Client: What surface does this antibody Fv cover on the ribosomal processing cysteine protease Prp from Bacillota?

The target sequence is: MIQVTITYNNDKINSFKVTGHAGYAEQGEDIYCAGVSAITQTALIGLIKHLPVEPIYKIENGFLECNLPVNLVKEDIEKAQIILSTMELGLISLQDSYSDYVEVVIRRCNND

The starting design is: VH: EVKLVESEGGLVQPGSSMKFSCTASGFESNTYFSAWVRQVPGKGLEWVANIHFVAGLTDYLDSLKSRFIISRDNAKNILYLQMSSLKSEDTATYYCARADSDRVLPYWGQGTTLTVSS VL: DIVMTQSQKFMSTSVGDRVSVTCKASQNVYNYVAWYQQKPGQSPKALIYSASNRASGVPDRFTGSGSGTDFTLTINNVQSEDLAYFCQQYYNRKMTFGGGTKLEIK

Folding the sequences together gives this model.
Amino acid sequence: MIQVTITYNNDKINSFKVTGHAGYAEQGEDIYCAGVSAITQTALIGLIKHLPVEPIYKIENGFLECNLPVNLVKEDIEKAQIILSTMELGLISLQDSYSDYVEVVIRRCNND
Amino acid sequence: EVKLVESEGGLVQPGSSMKFSCTASGFESNTYFSAWVRQVPGKGLEWVANIHFVAGLTDYLDSLKSRFIISRDNAKNILYLQMSSLKSEDTATYYCARADSDRVLPYWGQGTTLTVSS
Amino acid sequence: DIVMTQSQKFMSTSVGDRVSVTCKASQNVYNYVAWYQQKPGQSPKALIYSASNRASGVPDRFTGSGSGTDFTLTINNVQSEDLAYFCQQYYNRKMTFGGGTKLEIK
């Protein structure tokens, strides 16, 4: 089971985290691992390329974590939301087709 | 015990091309970017280009973008700078550097000198 | 591009003095500022990152302060080998350096 946690702050996607990816080599699971990695790493590349300030991220075997930088202006927050909401929709589509292997978890936080 | 070592510099004529390499050793992780920074003797530092370990995304000083290409070989831990159509204003010491997560360059090579003179 | 301005190119001082090197950014760079020392014939050495944090192995006589647009590197107990200091921003994807401040040690 690969889990992707997407965290919202104040109705905006702020971060995502991929776990359960490490070293799994069973038939069929390699395809779903590759699909989740392709979707999430493409989103990370988009954030690095298109934001003026790089996201804070960590990549290890079976683990990817990405947090938006603080202090983005409105226009850059909107860019990030397009990228991240597209990532979320792609992951939900994958989950809908392969629910035994992929789980998308939405968490909501309010920072006052 | 991290180390960055630039290839040997040289004296070239205007219009020539040259390629620098930088060999990295002792690094445990490749999660940020590598960079070239140059310095005219007695002058300040000028960022030339960087290349991210993620997807090889590059950024360049705008005035150099058409003539300079940063590249890498992650398997060999080598960073490259291909310079073409060299001008006298490109005369400088070129440093290989590596960034960390704090947006600083804590790792620098000892520098290699390019002289462009007729 | 974000311009980093070090208004004093040279500063006269003596061993044991306290000096402050200033750097002004052309726009808000928050705390994404680093300071470097450079000795003659050597590559730059990182002293401060994130405006106020000392890099590993850097003596506590070096102190960084400031945020936004105005930044200061304070050097206590100036030594005969203290020479040139540069600020750097990396708030956006285009890294820029200040022009440098060179200490003239008497």

Consultant: It covers a helix bearing Ile45, Ile48 and Lys49, the following loop through Pro52, Val53 and Glu54, and a strand carrying Tyr57. All structures and binding effects here are predicted by computation, not measured. Binder residues are marked HC or LC for heavy or light chain and numbered sequentially along each; unmarked residues are the target's.

Client: What would you anticipate from HC valine 54 to phenylalanine, HC threonine 58 to tyrosine, LC tyrosine 90 to glutamine and LC tyrosine 91 to phenylalanine?

Consultant: A predicted decline from the start. Originally, HC Val54 rests against Ile48 and Tyr57, HC Thr58 grazes Lys49, LC Tyr90 hydrogen-bonds to Glu54, and LC Tyr91 meets Val53. The variant has no reliable placement, and no single mutation can be blamed.

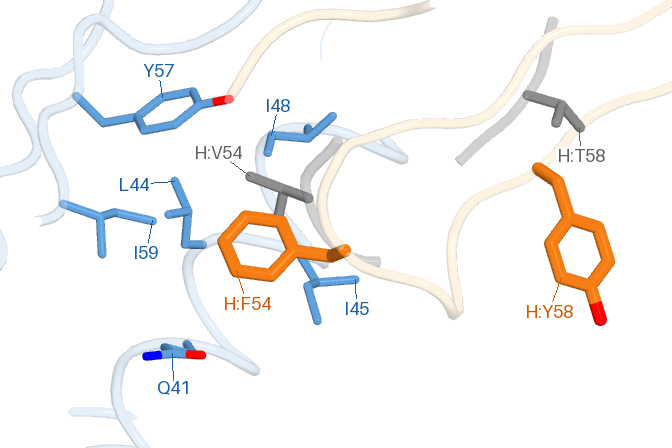
HC valine 54 to phenylalanine and HC threonine 58 to tyrosine near Ile48 and Tyr57, with old side chains gray, new ones orange and target residues blue. In every panel, a dashed line is a polar contact in that particular model; a bond that most other predictions lack is treated as absent in the text.

Client: How does HC leucine 57 to isoleucine with LC tyrosine 90 to phenylalanine fare?

Consultant: About equally, in the predictions. HC Ile57 keeps the leucine's contacts with Ile48 and Lys49 but leaves Ile45, and LC Phe90 lacks the hydroxyl that bonds to Glu54. A new hydrogen bond from HC Tyr32 to the Tyr57 backbone may compensate. The start remains the working design.

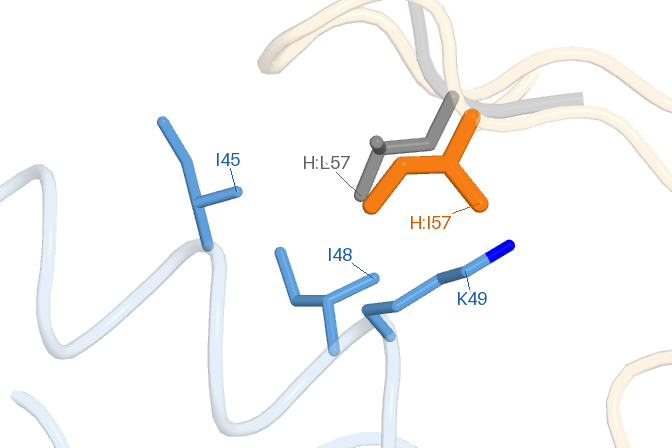
HC leucine 57 to isoleucine beside Ile45, Ile48 and Lys49.

Client: How's binding affected by HC threonine 31 to leucine and HC histidine 52 to glutamate?

Consultant: Negatively, by prediction. HC Thr31 only brushes Tyr57, but HC His52 lies against Ile48 and hydrogen-bonds to Glu54. A glutamate there could repel Glu54, though the variant's geometry is too uncertain to confirm that.

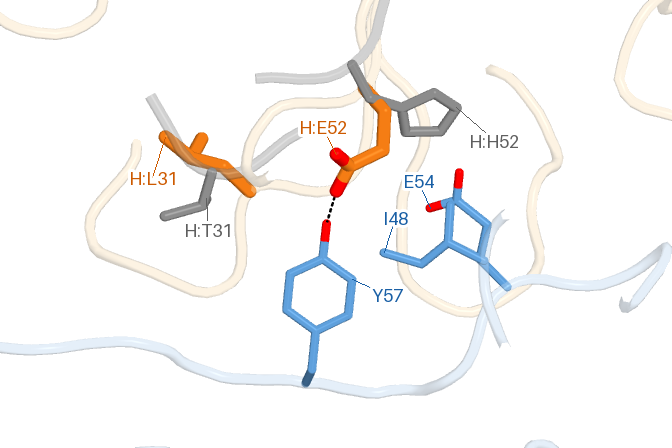
HC histidine 52 to glutamate and HC threonine 31 to leucine, with Ile48, Glu54 and Tyr57.

Client: Would HC arginine 103 to leucine with LC arginine 93 to threonine improve on the working design?

Consultant: No, it's a predicted setback. HC Arg103 hydrogen-bonds to the backbone of Glu54, and LC Arg93 to that of Ile48. No dependable pose emerges, but leucine's side chain cannot donate such a bond, and threonine's is probably too short.

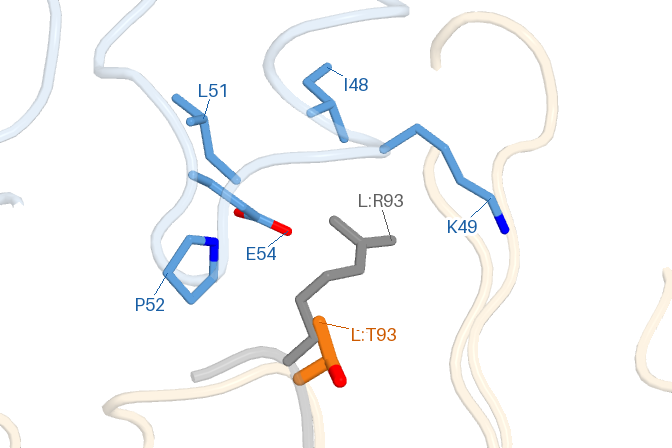
LC arginine 93 to threonine, overlaid on the earlier design's pose, near Ile48, Lys49 and Pro52.

Client: What's the outcome of HC threonine 31 to isoleucine, HC threonine 58 to aspartate, HC arginine 103 to valine and LC asparagine 92 to methionine?

Consultant: A reduction in predicted binding. Beforehand, HC Thr31, HC Thr58 and LC Asn92 merely skim Tyr57, Lys49 and Pro52, respectively. Losing the arginine's bond to Glu54 is therefore a plausible cost, but the mutations come together and the new contacts are unresolved.

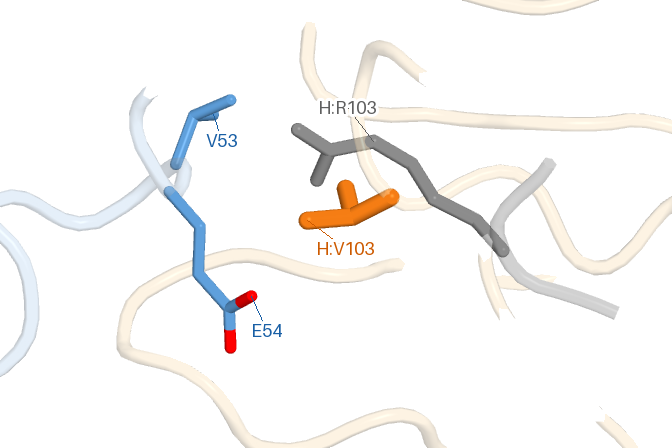
HC arginine 103 to valine beside Val53 and Glu54.

Client: Which way does affinity shift with HC alanine 55 to tryptophan, LC tyrosine 90 to asparagine, LC tyrosine 91 to leucine and LC asparagine 92 to valine?

Consultant: Downward; it's expected to drop. Tiny HC Ala55 sits against Ile45, where tryptophan may not fit. The LC mutations also replace side chains facing Glu54, Val53 and Pro52. Without a trustworthy pose, either explanation is tentative.

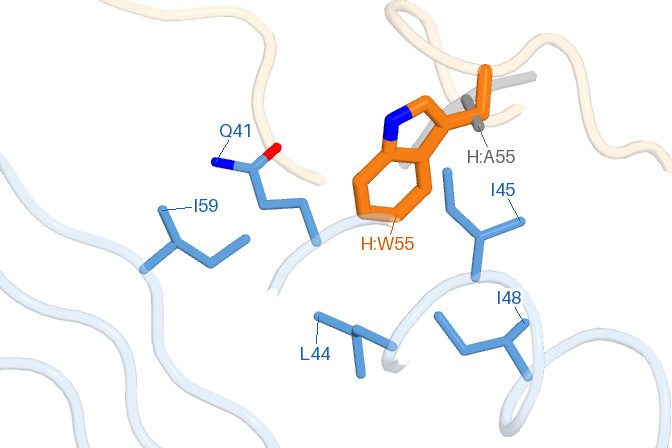
HC alanine 55 to tryptophan near Leu44, Ile45 and Ile48.

Client: What would you expect from HC leucine 57 to isoleucine with LC asparagine 92 to tyrosine?

Consultant: A large predicted improvement, making this the working design. HC Ile57 holds Ile45 and Ile48 but gives up Lys49, while LC Tyr92 grazes Val53 as well as Pro52. Those small changes explain little. The benefit may lie in new hydrogen bonds elsewhere, from HC Tyr32 to the Tyr57 backbone and from LC Tyr91 to the Val70 backbone.

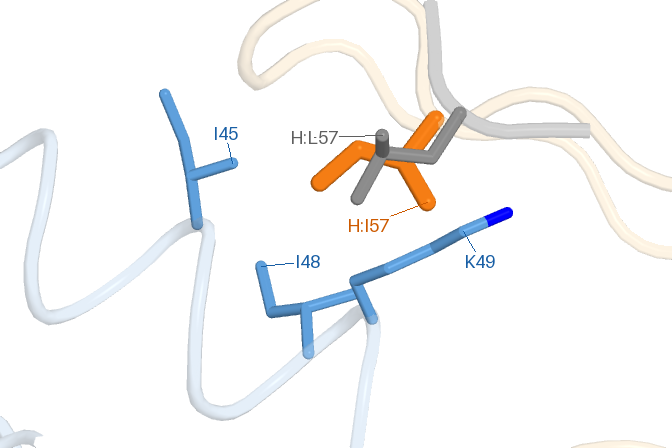
HC leucine 57 to isoleucine, shown with Ile45, Ile48 and Lys49.

Client: How does LC tyrosine 91 to methionine with LC tyrosine 92 back to asparagine compare?

Consultant: It's predicted to fare better, and both mutations carry forward. LC Met91 keeps a nonpolar contact with Val53 while surrendering the Val70 bond. LC Asn92 settles onto Pro52 with a backbone-to-backbone hydrogen bond, perhaps because flexible methionine lets the loop sit closer. HC Thr31 gains packing against Tyr57 and LC Tyr32 against Val53, although HC Val54 leaves Ile48, and LC Arg93 loses its Ile48 bond and nears the similarly charged Lys49.

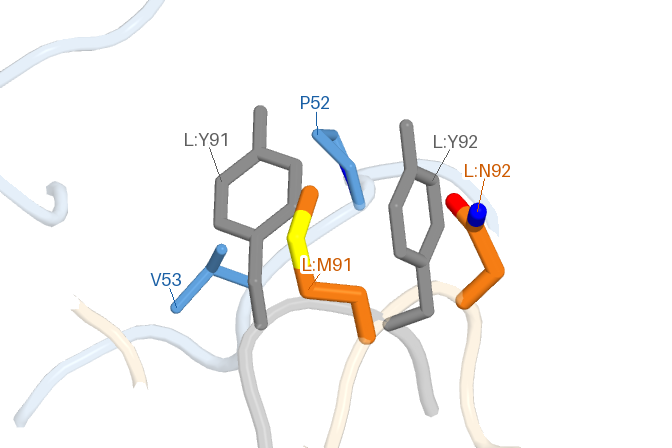
LC tyrosine 91 to methionine and LC tyrosine 92 to asparagine by Pro52 and Val53, with the old binder overlaid on the new pose.

Client: How's binding affected by LC tyrosine 32 to tryptophan and LC asparagine 92 to serine?

Consultant: Very negatively, as modelled. LC Trp32 still covers Val53 but lacks the tyrosine's hydrogen bond to the Val70 backbone. LC Ser92 keeps the backbone bond to Pro52 without the packing, and HC Thr31 leaves Tyr57. These losses probably add up.

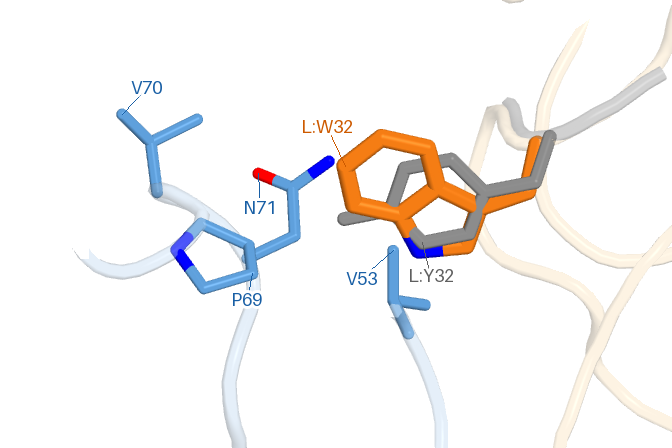
LC tyrosine 32 to tryptophan near Val53, Val70 and Asn71.

Client: Would adopting HC histidine 52 to glutamine and LC asparagine 92 to tyrosine improve our binder?

Consultant: No, it's a large predicted setback. LC Tyr92 adds Leu51 to its Pro52 contacts, but HC Gln52 retains only Ile48, and both it and LC Tyr90 lose hold of Glu54. HC Arg103 gains a salt bridge to that glutamate, apparently too little compensation for the lost hydrogen bonds and packing.

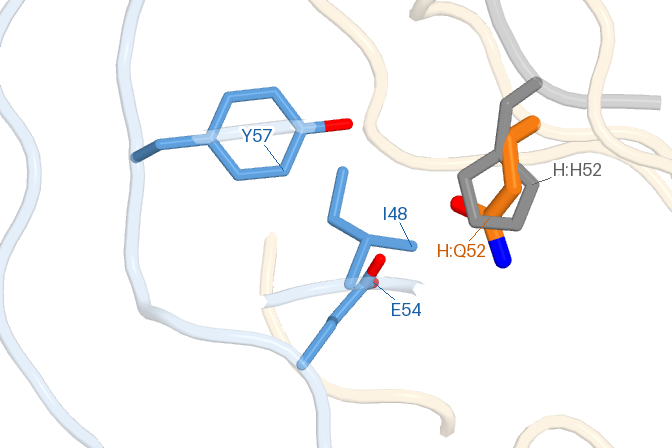
HC histidine 52 to glutamine among Ile48, Glu54 and Tyr57.

Client: What's the outcome of HC arginine 103 to tyrosine and LC tyrosine 30 to arginine?

Consultant: A reduction in computed binding. HC Tyr103 lies against Glu54, and the backbone hydrogen bond moves from Glu54 to Pro55. LC Arg30 trades the tyrosine's packing against Val73 for glancing contacts with Pro52, Asn71, Val73 and Asp76. A charged side chain may suit that valine less well than a ring.

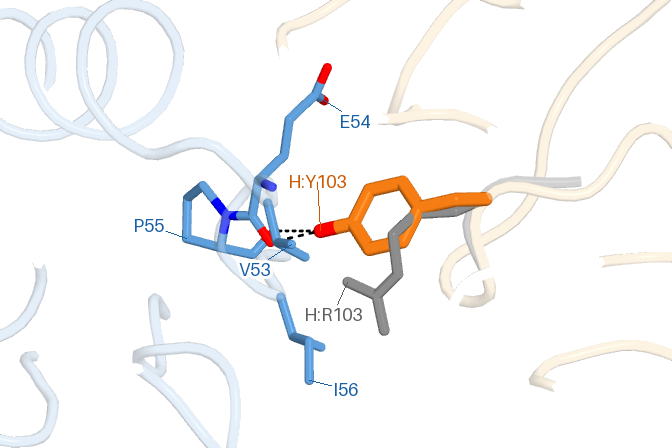
HC arginine 103 to tyrosine beside Val53, Glu54 and Pro55.

Client: Predict the affinity shift for LC asparagine 31 to leucine with LC arginine 93 to aspartate.

Consultant: Sharply downward, in the prediction. LC Asn31 hardly reaches Asn71, whereas LC Arg93 lies along Ile48 and Lys49 and bonds to the Lys49 backbone. Aspartate might look attractive near a lysine, but it lacks arginine's reach and hydrogen-bond donors. That explanation is an inference, since this variant cannot be placed reliably.

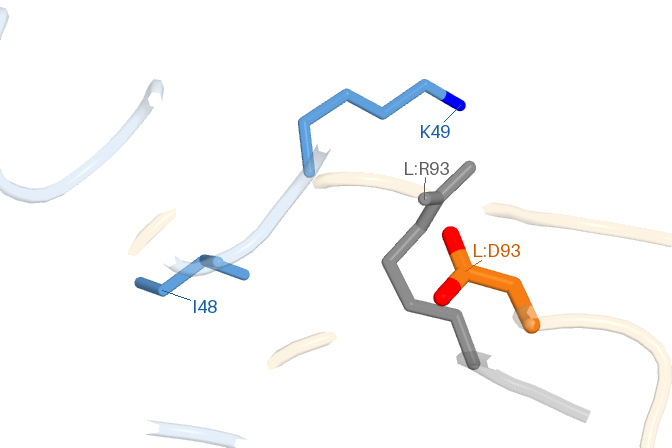
LC arginine 93 to aspartate by Ile48 and Lys49.

Client: What would you anticipate from HC histidine 52 to glutamine, HC aspartate 102 to asparagine, LC asparagine 31 to aspartate and LC asparagine 92 to tyrosine?

Consultant: A predicted improvement, and all four join the working design. HC Gln52 now preserves the histidine's Ile48 contact and Glu54 hydrogen bond. LC Tyr92 keeps the backbone bond and covers Leu51 along with Pro52, while LC Tyr90 moves from Glu54 to Val53. The glutamine and tyrosine fare badly as a pair, so HC Asn102, LC Asp31 or both make the difference. Neither touches the target steadily, so the contacts don't show how.

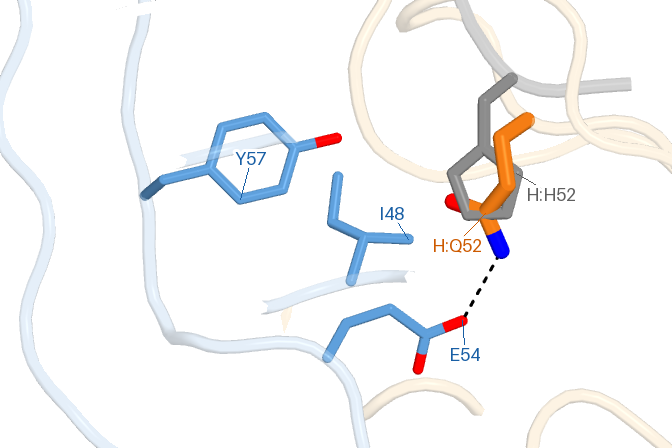
HC histidine 52 to glutamine, shown with Ile48, Glu54 and Tyr57.

Client: How does HC phenylalanine 33 to leucine with LC tyrosine 90 to arginine fare?

Consultant: Far worse, by prediction. LC Arg90 exchanges packing against Val53 for a salt bridge with Glu54, while HC Leu33 scarcely reaches the glutamate that the phenylalanine covers. HC Gln52, LC Tyr32 and LC Tyr92 also lose packing. Close fit seems to matter more here than the added charge pair.

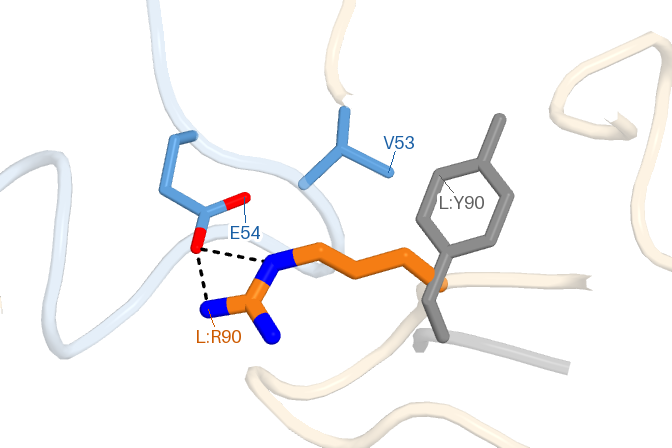
LC tyrosine 90 to arginine beside Val53 and Glu54.

Client: How's binding affected by HC threonine 31 to tryptophan and LC tyrosine 92 to leucine?

Consultant: Negatively, as computed. Despite its size, HC Trp31 only brushes Tyr57, where threonine fits closely. LC Leu92 retains the backbone bond but no longer covers Leu51 and Pro52, and HC Ile57 leaves Ile48. Greasier side chains apparently don't ensure closer packing.

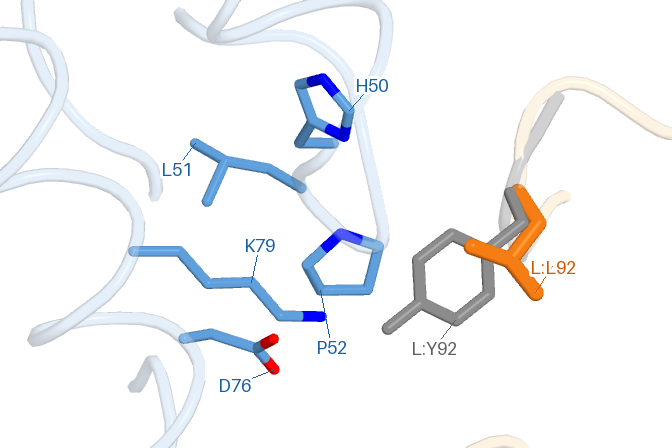
LC tyrosine 92 to leucine near His50, Leu51 and Pro52.

Client: Would HC alanine 55 to phenylalanine with LC tyrosine 92 to valine improve the working design?

Consultant: No, it's a large predicted setback, with no credible pose. Phenylalanine may crowd the helix where alanine meets Ile45, and valine probably cannot span Leu51 and Pro52 as tyrosine does. Their separate effects are unknown.

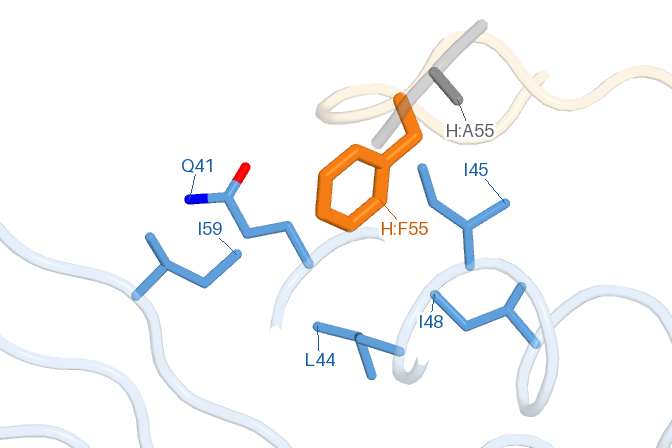
HC alanine 55 to phenylalanine near Leu44, Ile45 and Ile48.

Client: Which design comes out best overall?

Consultant: The one carrying HC Gln52, HC Ile57, HC Asn102, LC Asp31, LC Met91 and LC Tyr92. It's predicted to be far better than the start, with a confidently modelled interface.

Its sequence is: VH: EVKLVESEGGLVQPGSSMKFSCTASGFESNTYFSAWVRQVPGKGLEWVANIQFVAGITDYLDSLKSRFIISRDNAKNILYLQMSSLKSEDTATYYCARADSNRVLPYWGQGTTLTVSS VL: DIVMTQSQKFMSTSVGDRVSVTCKASQNVYDYVAWYQQKPGQSPKALIYSASNRASGVPDRFTGSGSGTDFTLTINNVQSEDLAYFCQQYMYRKMTFGGGTKLEIK

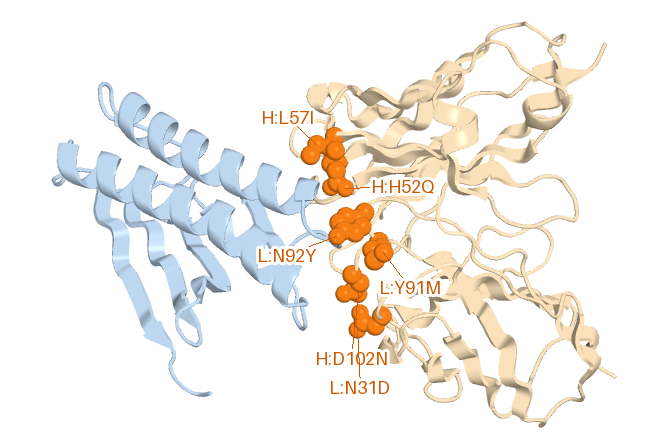
The whole final complex, with the target pale blue, the binder pale orange and side chains that differ from the start as orange spheres.

Client: So what does this target want from a binder?

Consultant: Along the helix, the predictions favor compact nonpolar side chains, with HC Val54, HC Ala55 and HC Ile57 covering Ile45 and Ile48. The loop from Leu51 to Val53 takes aromatic or flexible nonpolar partners: LC Tyr32, LC Tyr90, LC Met91 and LC Tyr92, though asparagine also serves at that last position. At the edges, HC Thr31 and HC Tyr32 meet Tyr57, and LC Tyr30 meets Val73.

They also favor a hydrogen-bond donor for Glu54 at HC position 52, histidine or, in a suitable context, glutamine, with the HC Phe33 ring alongside. HC Arg103 and LC Arg93 supply long donors to the target's backbone.

Because the mutations come in groups, the cautions are inferences. The predictions disfavor bulky rings at HC positions 54 and 55, acids at HC 52 or LC 93, replacing either arginine, and trading close packing for a salt bridge to Glu54.